# An antibody Fv against cytochrome c-551

The starting design is an antibody Fv that sits across two loops of its target, cytochrome c-551. All structures and binding outcomes described here come from computation, not from measurement.

Target sequence: MKKILIPMLALGGALAMQPALAQDGEALFKSKPCAACHSVDTKMVGPALKEVAAKNAGVEGAADTLALHIKNGSQGVWGPIPMPPNPVTEEEAKILAEWVLSLK

Starting design: VH: QVQLQQSGPRLVRPSQTLSLTCAISGDSGDSIVEAWSWIRQSPSRGLEWLGRTFYVLQWYNDYAVSVKSRITVNPDTSRNQFTLQLNSVTPEDTALYYCARENYEGYDFYAEYWGQGTLVTVSS VL: QSALTQPASVSGSPGQSITISCTGTSSDIGRYDYVSWYQQHPDKAPKVLLYDVSKRPSGVSSRFSGSKSGNTASLTISGLQAEDQADYHCSSYASNGDVVFGGGTKLTVL

Folding the sequences together gives this model.
């Protein structure tokens, strides 16, 4: 049979659409303005990230909610001081949210 | 040492706008988060927080629900001051008005520095 | 909007301890640990005594302490002194975004 039909089937998934690595959350945290207000262990202007993880443990949809707050900002969740919108994409916000929720 | 000096009219007619200014001096300037607020006091209602303007990477305003439709609090960084505008006043807005600097601790703003107070009377 | 409830007055003798209560709701004192206490002498602006329920700013005597249980916060003044005679106000952050105050408590030192 002709060569034209064979190459298109074999590699369709291999090069396509590799997202950022799942372990990029800490790197994103350090590369974004997050550390001006947060640390992992100690509260600052914002809550300690371990406290955020603990409060959301077992909460359905927590990652999606937290990603929305990271991207668009939030107020009243932890008190009167808001988290401003962050310069992140939707995908980066999801990576950050999952990383924060993984902290122990 | 932070000092807050208030100015503005002491008599305002009903339906007009109450405008007060709070000048800031002696500020250390090193706070990561700081807020500028207005609080009033009357015999019948005690202390009432009216609202704040504050800076956390951008400017925000928080206003008390009871006055939210009538209030504006504006920073004026070029003159080291901030203002209160309260529209459509009635005699129930008669009070001793304070400006305050709120400091952050533990996710709470608390009023650390207070102006001297300005008694504003709303009457015909 | 929730007002916080304080007793209108309390009294005590020099050297005694007194406690002033501040009762709110599950939407303010019961939801957040953002209770502040202010002392106000006649013809003066209020001065912060405590924030975050129990923390003292620099320069505030350790005779002033704070706590909360459920929807009620408490200010305790130990070793009462004549200069403690003043009005005392509590405040809390509320879930609607307001800061709400109590009606104030007049402390008389006899």
């Amino acid at each position: 049979m002709k060569k034209i039909l064979i190459p298109m089937l074999a590699l369709g998934g291999a090069l396509a659409m590799q997202p950022a690595l799942a372990q990029d959350g800490e790197a994103l945290f350090k590369s974004k303005p997050c550390a001006a207000c947060h640390s992992v262990d100690t509260k600052m202007v914002g809550p300690a990230l371990k406290e955020v993880a603990a409060k959301n443990a077992g909460v359905e949809g927590a990652a999606d909610t937290l990603a929305l707050h990271i991207k668009n900002g939030s107020q009243g969740v932890w008190g009167p001081i808001p988290m401003p919108p962050n310069p992140v994409t939707e995908e980066e916000a999801k990576i950050l949210a999952e990383w924060v929720l993984s902290l122990k | 040492q932070v000092q807050l000096q208030q100015s503005g009219p002491r008599l305002v007619r009903p339906s007009q706008t109450l405008s007060l200014t709070c000048a800031i001096s002696g500020d250390s300037g090193d706070s990561i988060v700081e807020a500028w607020s207005w609080i009033r006091q009357s015999p019948s209602r005690g202390l009432e927080w009216l609202g704040r303007t504050f800076y956390v990477l951008q400017w925000y305003n928080d206003y008390a629900v009871s006055v939210k439709s009538r209030i504006t609090v504006n920073p004026d960084t070029s003159r080291n001051q901030f203002t209160l505008q309260l529209n459509s006043v009635t005699p129930e807005d008669t009070a001793l008005y304070y400006c305050a600097r709120e400091n952050y601790e533990g996710y709470d703003f608390y009023a650390e520095y207070w102006g001297q107070g300005t008694l504003v009377t709303v009457s015909s | 909007q929730s007002a916080l409830t304080q007793p209108a007055s309390v009294s005590g003798s020099p050297g005694q301890s007194i406690t002033i209560s501040c009762t709110g709701t599950s939407s303010d004192i019961g939801r957040y640990d953002y209770v502040s206490w202010y002392q106000q002498h006649p013809d003066k602006a209020p001065k912060v005594l405590l924030y975050d329920v129990s923390k003292r700013p620099s320069g505030v005597s350790s005779r002033f302490s704070g706590s909360k249980s459920g929807n009620t916060a408490s200010l305790t003044i130990s070793g009462l002194q004549a200069e403690d005679q003043a009005d005392y106000h509590c405040s809390s952050y509320a879930s609607n975004g307001d800061v709400v105050f109590g009606g104030g408590t007049k402390l008389t030192v006899l």

Numbering is sequential along each chain. Binder residues are marked heavy or light, and all others belong to the target.

On one target loop, heavy Ile32 and Val33 rest against Val45, heavy Tyr104 hydrogen-bonds to the backbone of Met44 and Val45, and heavy Tyr107 lies along Lys43, Gly46 and Pro47. On the other, light Tyr32 and Tyr34 bond to the backbone of Gly76 and Trp78 respectively, while light Tyr93 and heavy Phe109, Phe54 and Tyr60 cover Gly79 through Pro82. Each trial modifies the incumbent, the best design so far.

## The heavy loops around Lys43 and Val45

Trial 1 combines heavy Ile32Trp, Phe54Thr and Asp108Phe, and predicted affinity decreases. The swaps put a bulky indole where isoleucine meets Val45, remove a ring from Pro82 and add one near Pro80. The variant cannot be placed reliably, so crowding at Val45 is only a guess.

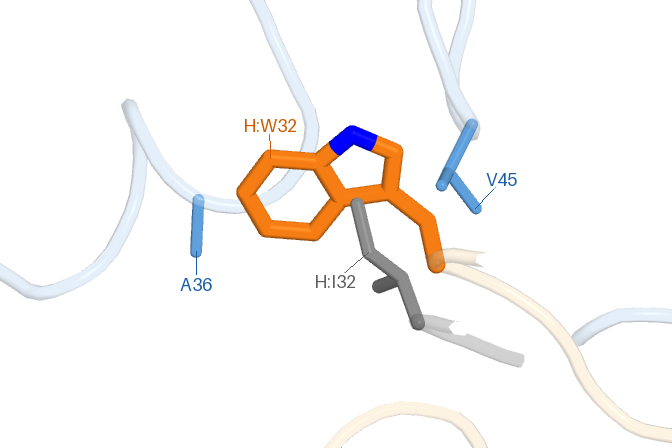
Heavy Ile32Trp near Ala36 and Val45, with the old side chain gray, the new one orange and target residues blue. The close-ups each come from a single predicted structure, whose polar contacts are dashed; the text goes by what most predictions agree on, which may be fewer bonds.

Trial 2, heavy Gly106Glu and Asp108Val in CDR-H3, is predicted to boost binding. The glycine only grazes Lys43, whereas glutamate lies against it and forms a salt bridge, a plausible source of the gain. The valine, like the aspartate, hardly reaches Pro80. Elsewhere, heavy Tyr107 gains Glu51, heavy Phe54 shifts from Pro82 to Ile81, and contacts with Pro84 lapse. Both swaps enter the incumbent.

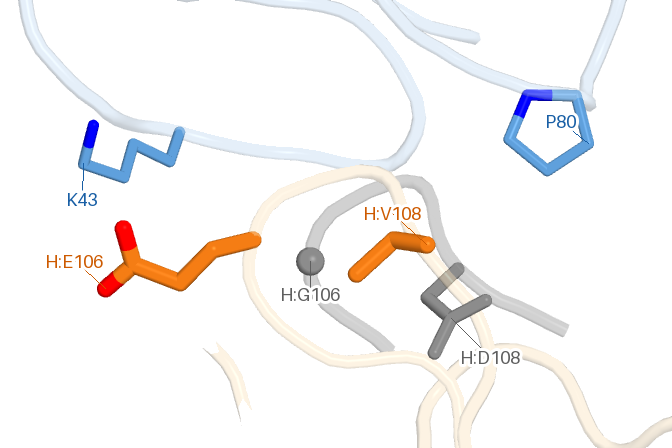
Heavy Gly106Glu and Asp108Val with Lys43 and Pro80.

Trial 3 pairs heavy Tyr107Asp with light Arg31Lys, for a large predicted loss. The tyrosine spans Lys43, Gly46, Pro47 and Trp78 and hydrogen-bonds to Glu51, while the arginine merely brushes Gly76. No dependable pose emerges, but aspartate would cover less surface and might repel Glu51.

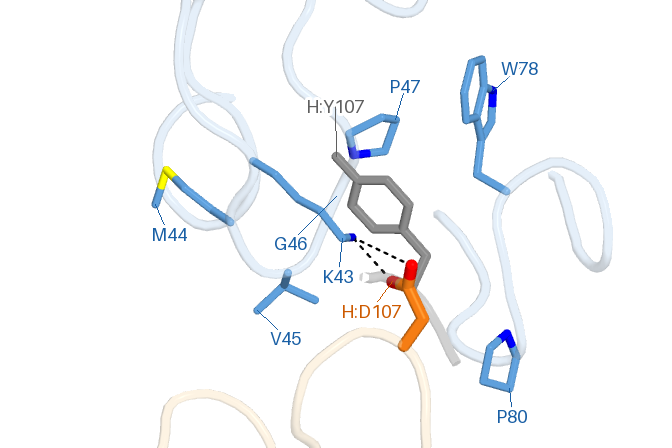
Heavy Tyr107Asp beside Lys43, Pro47 and Trp78.

In trial 4, heavy Ile32Leu, Tyr104Asn and Val108Ile sharply decrease predicted affinity. The leucine keeps Val45 but loses Met44, and the new isoleucine reaches Pro80. The likeliest cost is the short asparagine, which gives up the tyrosine's packing and backbone bond at Val45 and scarcely meets Ile81.

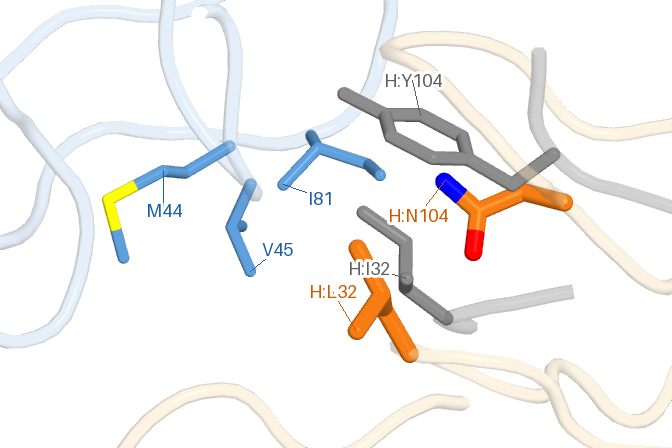
Heavy Tyr104Asn and Ile32Leu around Met44, Val45 and Ile81.

Trial 5, with heavy Tyr104Leu, heavy Tyr107Asp and light Arg31Gly, is expected to give a much weaker binder. Its placement is uncertain, but both CDR-H3 tyrosines bridge the two target loops in the incumbent, and neither replacement offers a ring or a hydroxyl.

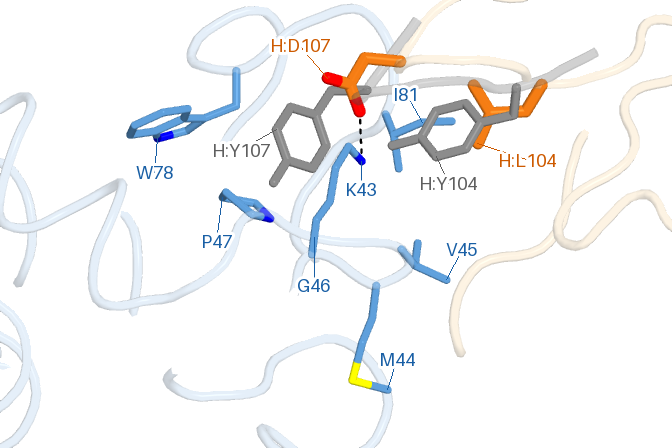
Heavy Tyr107Asp and Tyr104Leu with Lys43, Val45, Pro47 and Ile81.

Trial 6 makes heavy Tyr104Phe and light Tyr93Asp, and predicted affinity falls steeply. One swap deletes the hydroxyl that probably bonds to the Val45 backbone, and the other trades a ring on Gly79 and Pro80 for a charge. Either could be costly, and there is no trustworthy structure to consult.

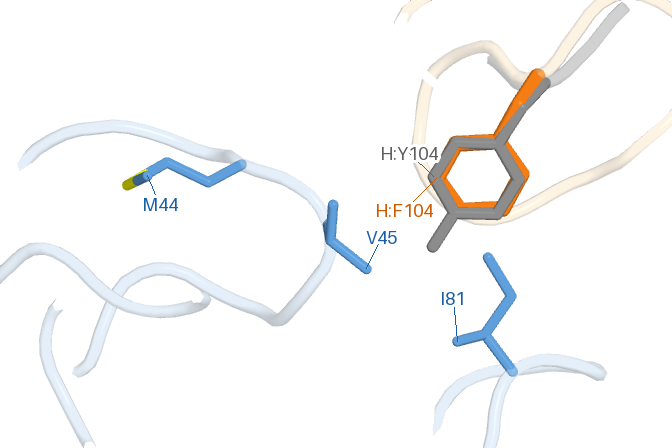
Heavy Tyr104Phe near Met44, Val45 and Ile81.

## CDR-L3 at Gln75 and Pro80

Trial 7 brings heavy Glu106Asp, light Tyr93Phe and light Gly97Asn, and predicted affinity increases. The shorter acid still touches Lys43 but loses the salt bridge, and phenylalanine keeps the ring on Gly79 and Pro80. Where glycine makes no lasting contact, asparagine meets Gln75 and Pro80 and bonds to the Pro80 backbone. That may help, though no swap is isolated. All three carry forward.

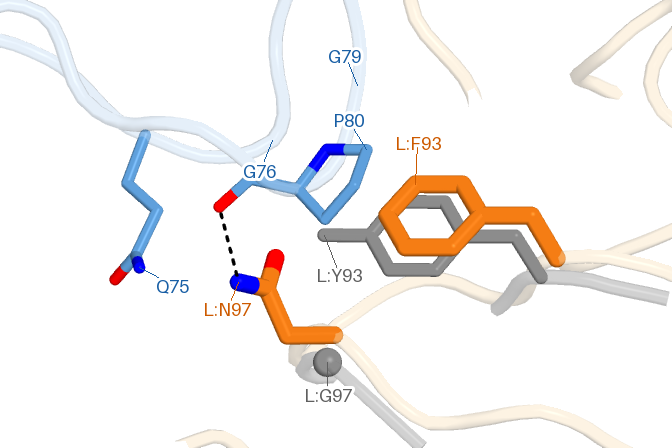
Light Tyr93Phe and Gly97Asn with Gln75, Gly79 and Pro80.

Trial 8, light Arg31His and Asn97Gln, yields a predicted gain. Histidine loses the arginine's faint touch on Gly76, and glutamine keeps Gln75 while giving up Pro80 and its hydrogen bond. These contacts do not explain the improvement. Both swaps join the incumbent.

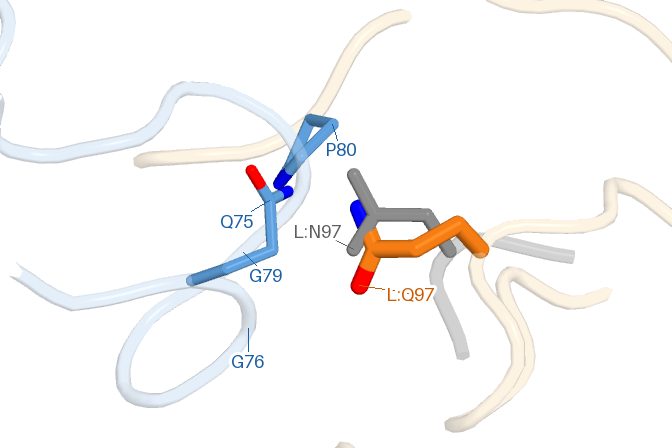
Light Asn97Gln near Gln75 and Pro80.

In trial 9, heavy Phe54Lys, heavy Phe109Val and light Gln97Leu are predicted to diminish binding greatly. The lysine bonds to Gln75 and the Pro80 backbone, and the leucine adds Gly76 and Pro80. However, heavy position 54 leaves Ile81 and heavy position 109 leaves Pro80. The new contacts may be poor compensation for aromatic cover on this nonpolar patch.

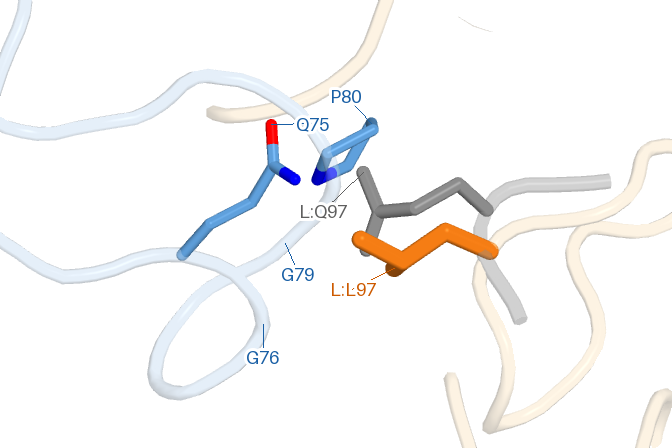
Light Gln97Leu beside Gln75, Gly76 and Pro80.

## The rim and the rings beside Pro80

Trial 10 makes heavy Leu57Met and Asp106Trp, with a large predicted loss. The CDR-H2 leucine only skims Ala36, whereas the aspartate sits against Lys43. The new pose is unresolved, but a large neutral ring plausibly suits that lysine less than an acid does.

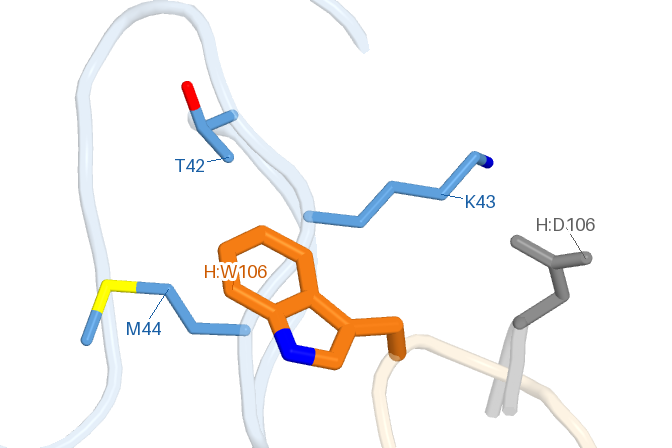
Heavy Asp106Trp, laid onto the incumbent's pose, near Thr42, Lys43 and Met44.

With heavy Tyr104Asn and light Phe93Trp, trial 11 is expected to produce a far weaker binder. No reliable complex results. Asparagine presumably forfeits Val45 as in trial 4, and tryptophan may be too large for the site on Gly79 and Pro80.

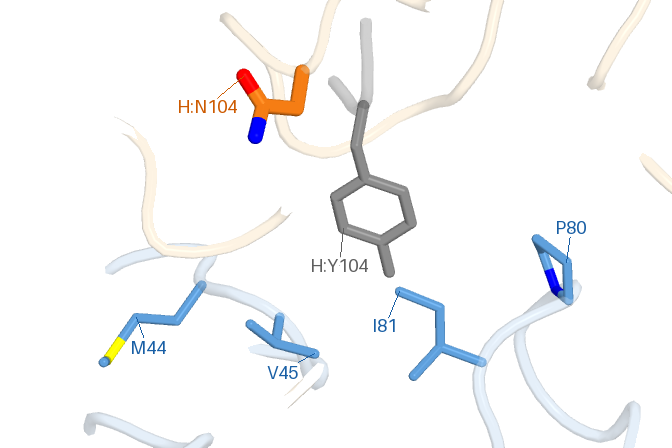
Heavy Tyr104Asn, laid onto the incumbent's pose, near Val45 and Ile81.

Trial 12 pairs heavy Leu57Ile with light Phe93Tyr, and predicted affinity decreases. Isoleucine drops the marginal contact with Ala36, while tyrosine holds Pro80 but loses Gly79, perhaps because its hydroxyl shifts the ring in this setting.

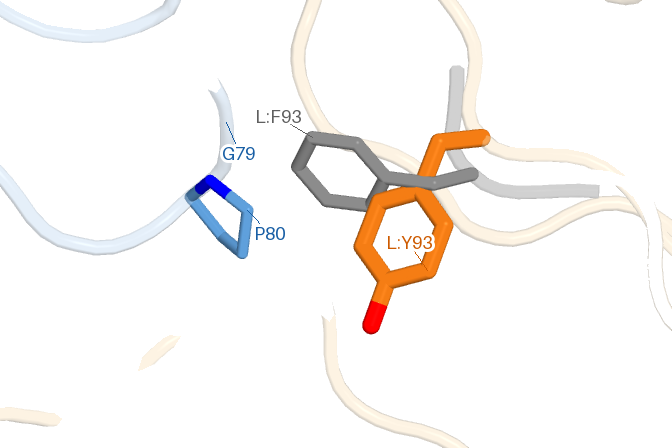
Light Phe93Tyr with Gly79 and Pro80.

Trial 13, heavy Asp106Glu with light Phe93Tyr, is predicted to diminish binding. The salt bridge to Lys43 returns, but tyrosine again loses Gly79, and light Gln97 leaves Gln75. Together with trial 12, this suggests a preference for phenylalanine at light position 93, although that swap is never made alone.

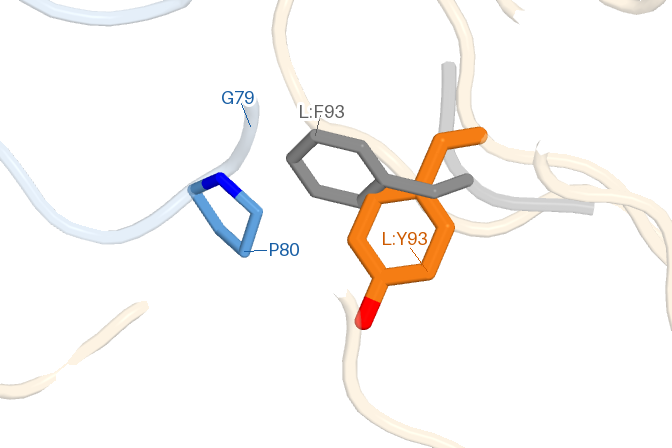
Light Phe93Tyr alongside Gly79 and Pro80.

## Side chains across both target loops

Trial 14 introduces heavy Phe54Ile and Tyr107Trp, and predicted affinity drops sharply. In the incumbent, the phenylalanine covers Ile81 and the tyrosine bonds to Glu51 and the Ala48 backbone. The variant has no convincing pose, but an indole seems unlikely to reproduce that bonding geometry.

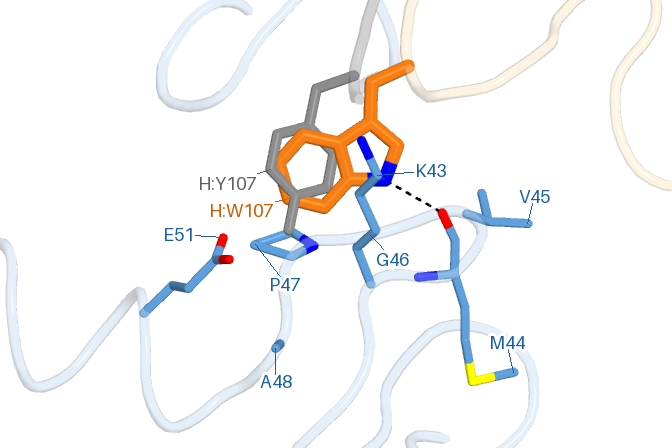
Heavy Tyr107Trp among Lys43, Pro47, Ala48 and Glu51.

Trial 15, heavy Tyr60Gly and light Phe93Met, gives a large predicted loss. Methionine retains Gly79 and Pro80, but glycine abandons Pro82. Farther off, heavy Ile32 loses Met44 and Val45, and light Gln97 moves from Gln75 to Pro80, suggesting that the Fv sits differently.

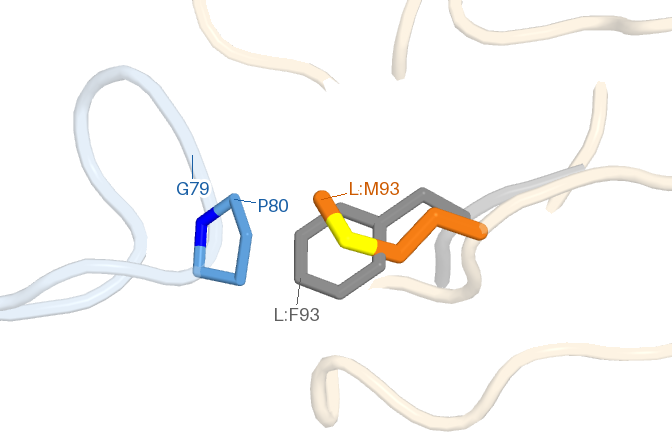
Light Phe93Met with Gly79 and Pro80.

In trial 16, heavy Asp106Gly, heavy Val108Asp and light His31Gly greatly decrease predicted affinity. Of the outgoing residues, only the aspartate has a steady partner, Lys43. The variant's pose is uncertain, but the heavy swaps restore the residues replaced in trial 2, so where the acid sits in CDR-H3 may matter.

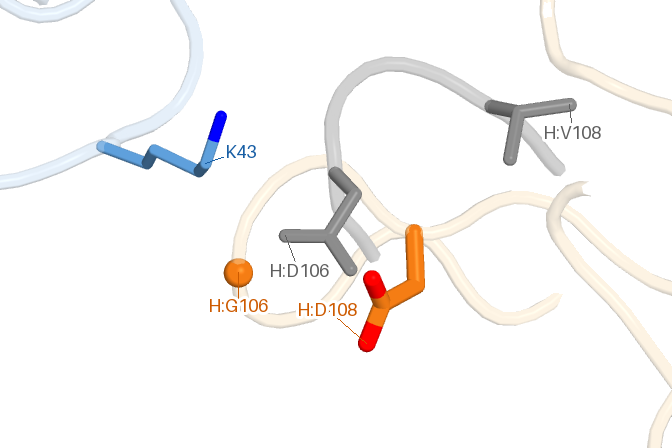
Heavy Asp106Gly and Val108Asp, laid onto the incumbent's pose, with Lys43.

Trial 17 carries heavy Tyr104Phe and light Gln97His and is expected to give a much weaker binder. It cannot be placed with confidence. Histidine may disturb the Gln75 contact, but the swap shared with trial 6 points toward the tyrosine's bond to the Val45 backbone.

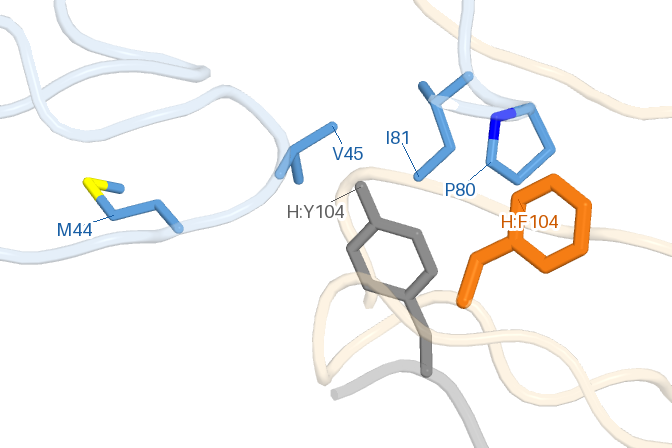
Heavy Tyr104Phe with Met44, Val45, Pro80 and Ile81.

Trial 18 combines heavy Tyr60Phe, heavy Tyr107Arg and light Tyr34Arg, and predicted affinity decreases steeply. No reliable structure is available. Phenylalanine could still cover Pro82, but flexible arginines replace the rings on Pro47 and Trp78 and may bring positive charge too near Lys43.

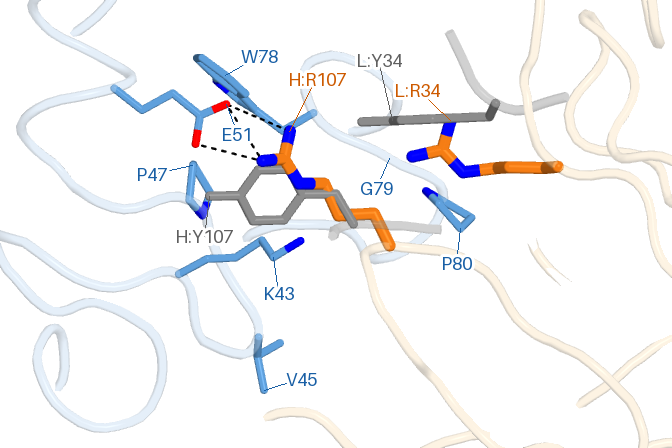
Heavy Tyr107Arg and light Tyr34Arg around Lys43, Glu51 and Trp78.

## The whole interface

The best design is the incumbent from trial 8, carrying heavy Gly106Asp and Asp108Val with light Arg31His, Tyr93Phe and Gly97Gln. Its predicted binding is far better than the starting design's, and its interface is modelled with moderate confidence.

Final design: VH: QVQLQQSGPRLVRPSQTLSLTCAISGDSGDSIVEAWSWIRQSPSRGLEWLGRTFYVLQWYNDYAVSVKSRITVNPDTSRNQFTLQLNSVTPEDTALYYCARENYEDYVFYAEYWGQGTLVTVSS VL: QSALTQPASVSGSPGQSITISCTGTSSDIGHYDYVSWYQQHPDKAPKVLLYDVSKRPSGVSSRFSGSKSGNTASLTISGLQAEDQADYHCSSFASNQDVVFGGGTKLTVL

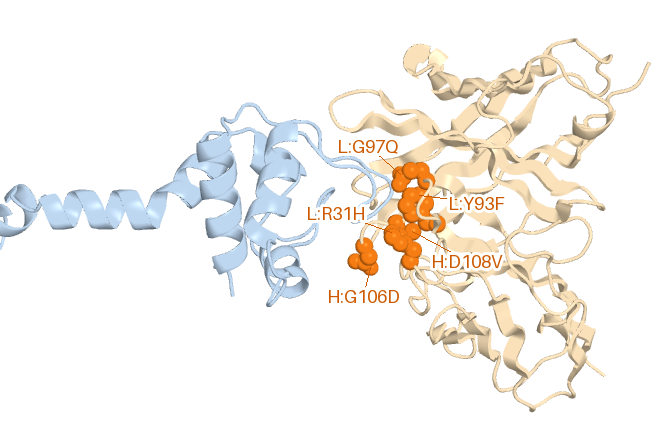
The final complex, with the target pale blue, the binder pale orange and side chains that differ from the start as orange spheres.

Because swaps always come in groups, preferences at single positions are inferences. The predictions favor tyrosine at heavy positions 104 and 107, where a ring and hydrogen bonding work together: the first at Val45 and Ile81, the second at Pro47, Ala48, Glu51 and Trp78. They also favor aromatic cover from Trp78 to Pro82, supplied by light Tyr34 and Phe93 and heavy Phe109, Phe54 and Tyr60.

Around that core, they favor an acid at heavy position 106 facing Lys43, valine over aspartate at heavy 108, isoleucine at heavy 32 against Val45, and glutamine at light 97 beside Gln75. They argue against replacing either of those CDR-H3 tyrosines, even with another aromatic, against trading interface rings for small or charged side chains, and against adding a bulky ring or positive charge beside Lys43.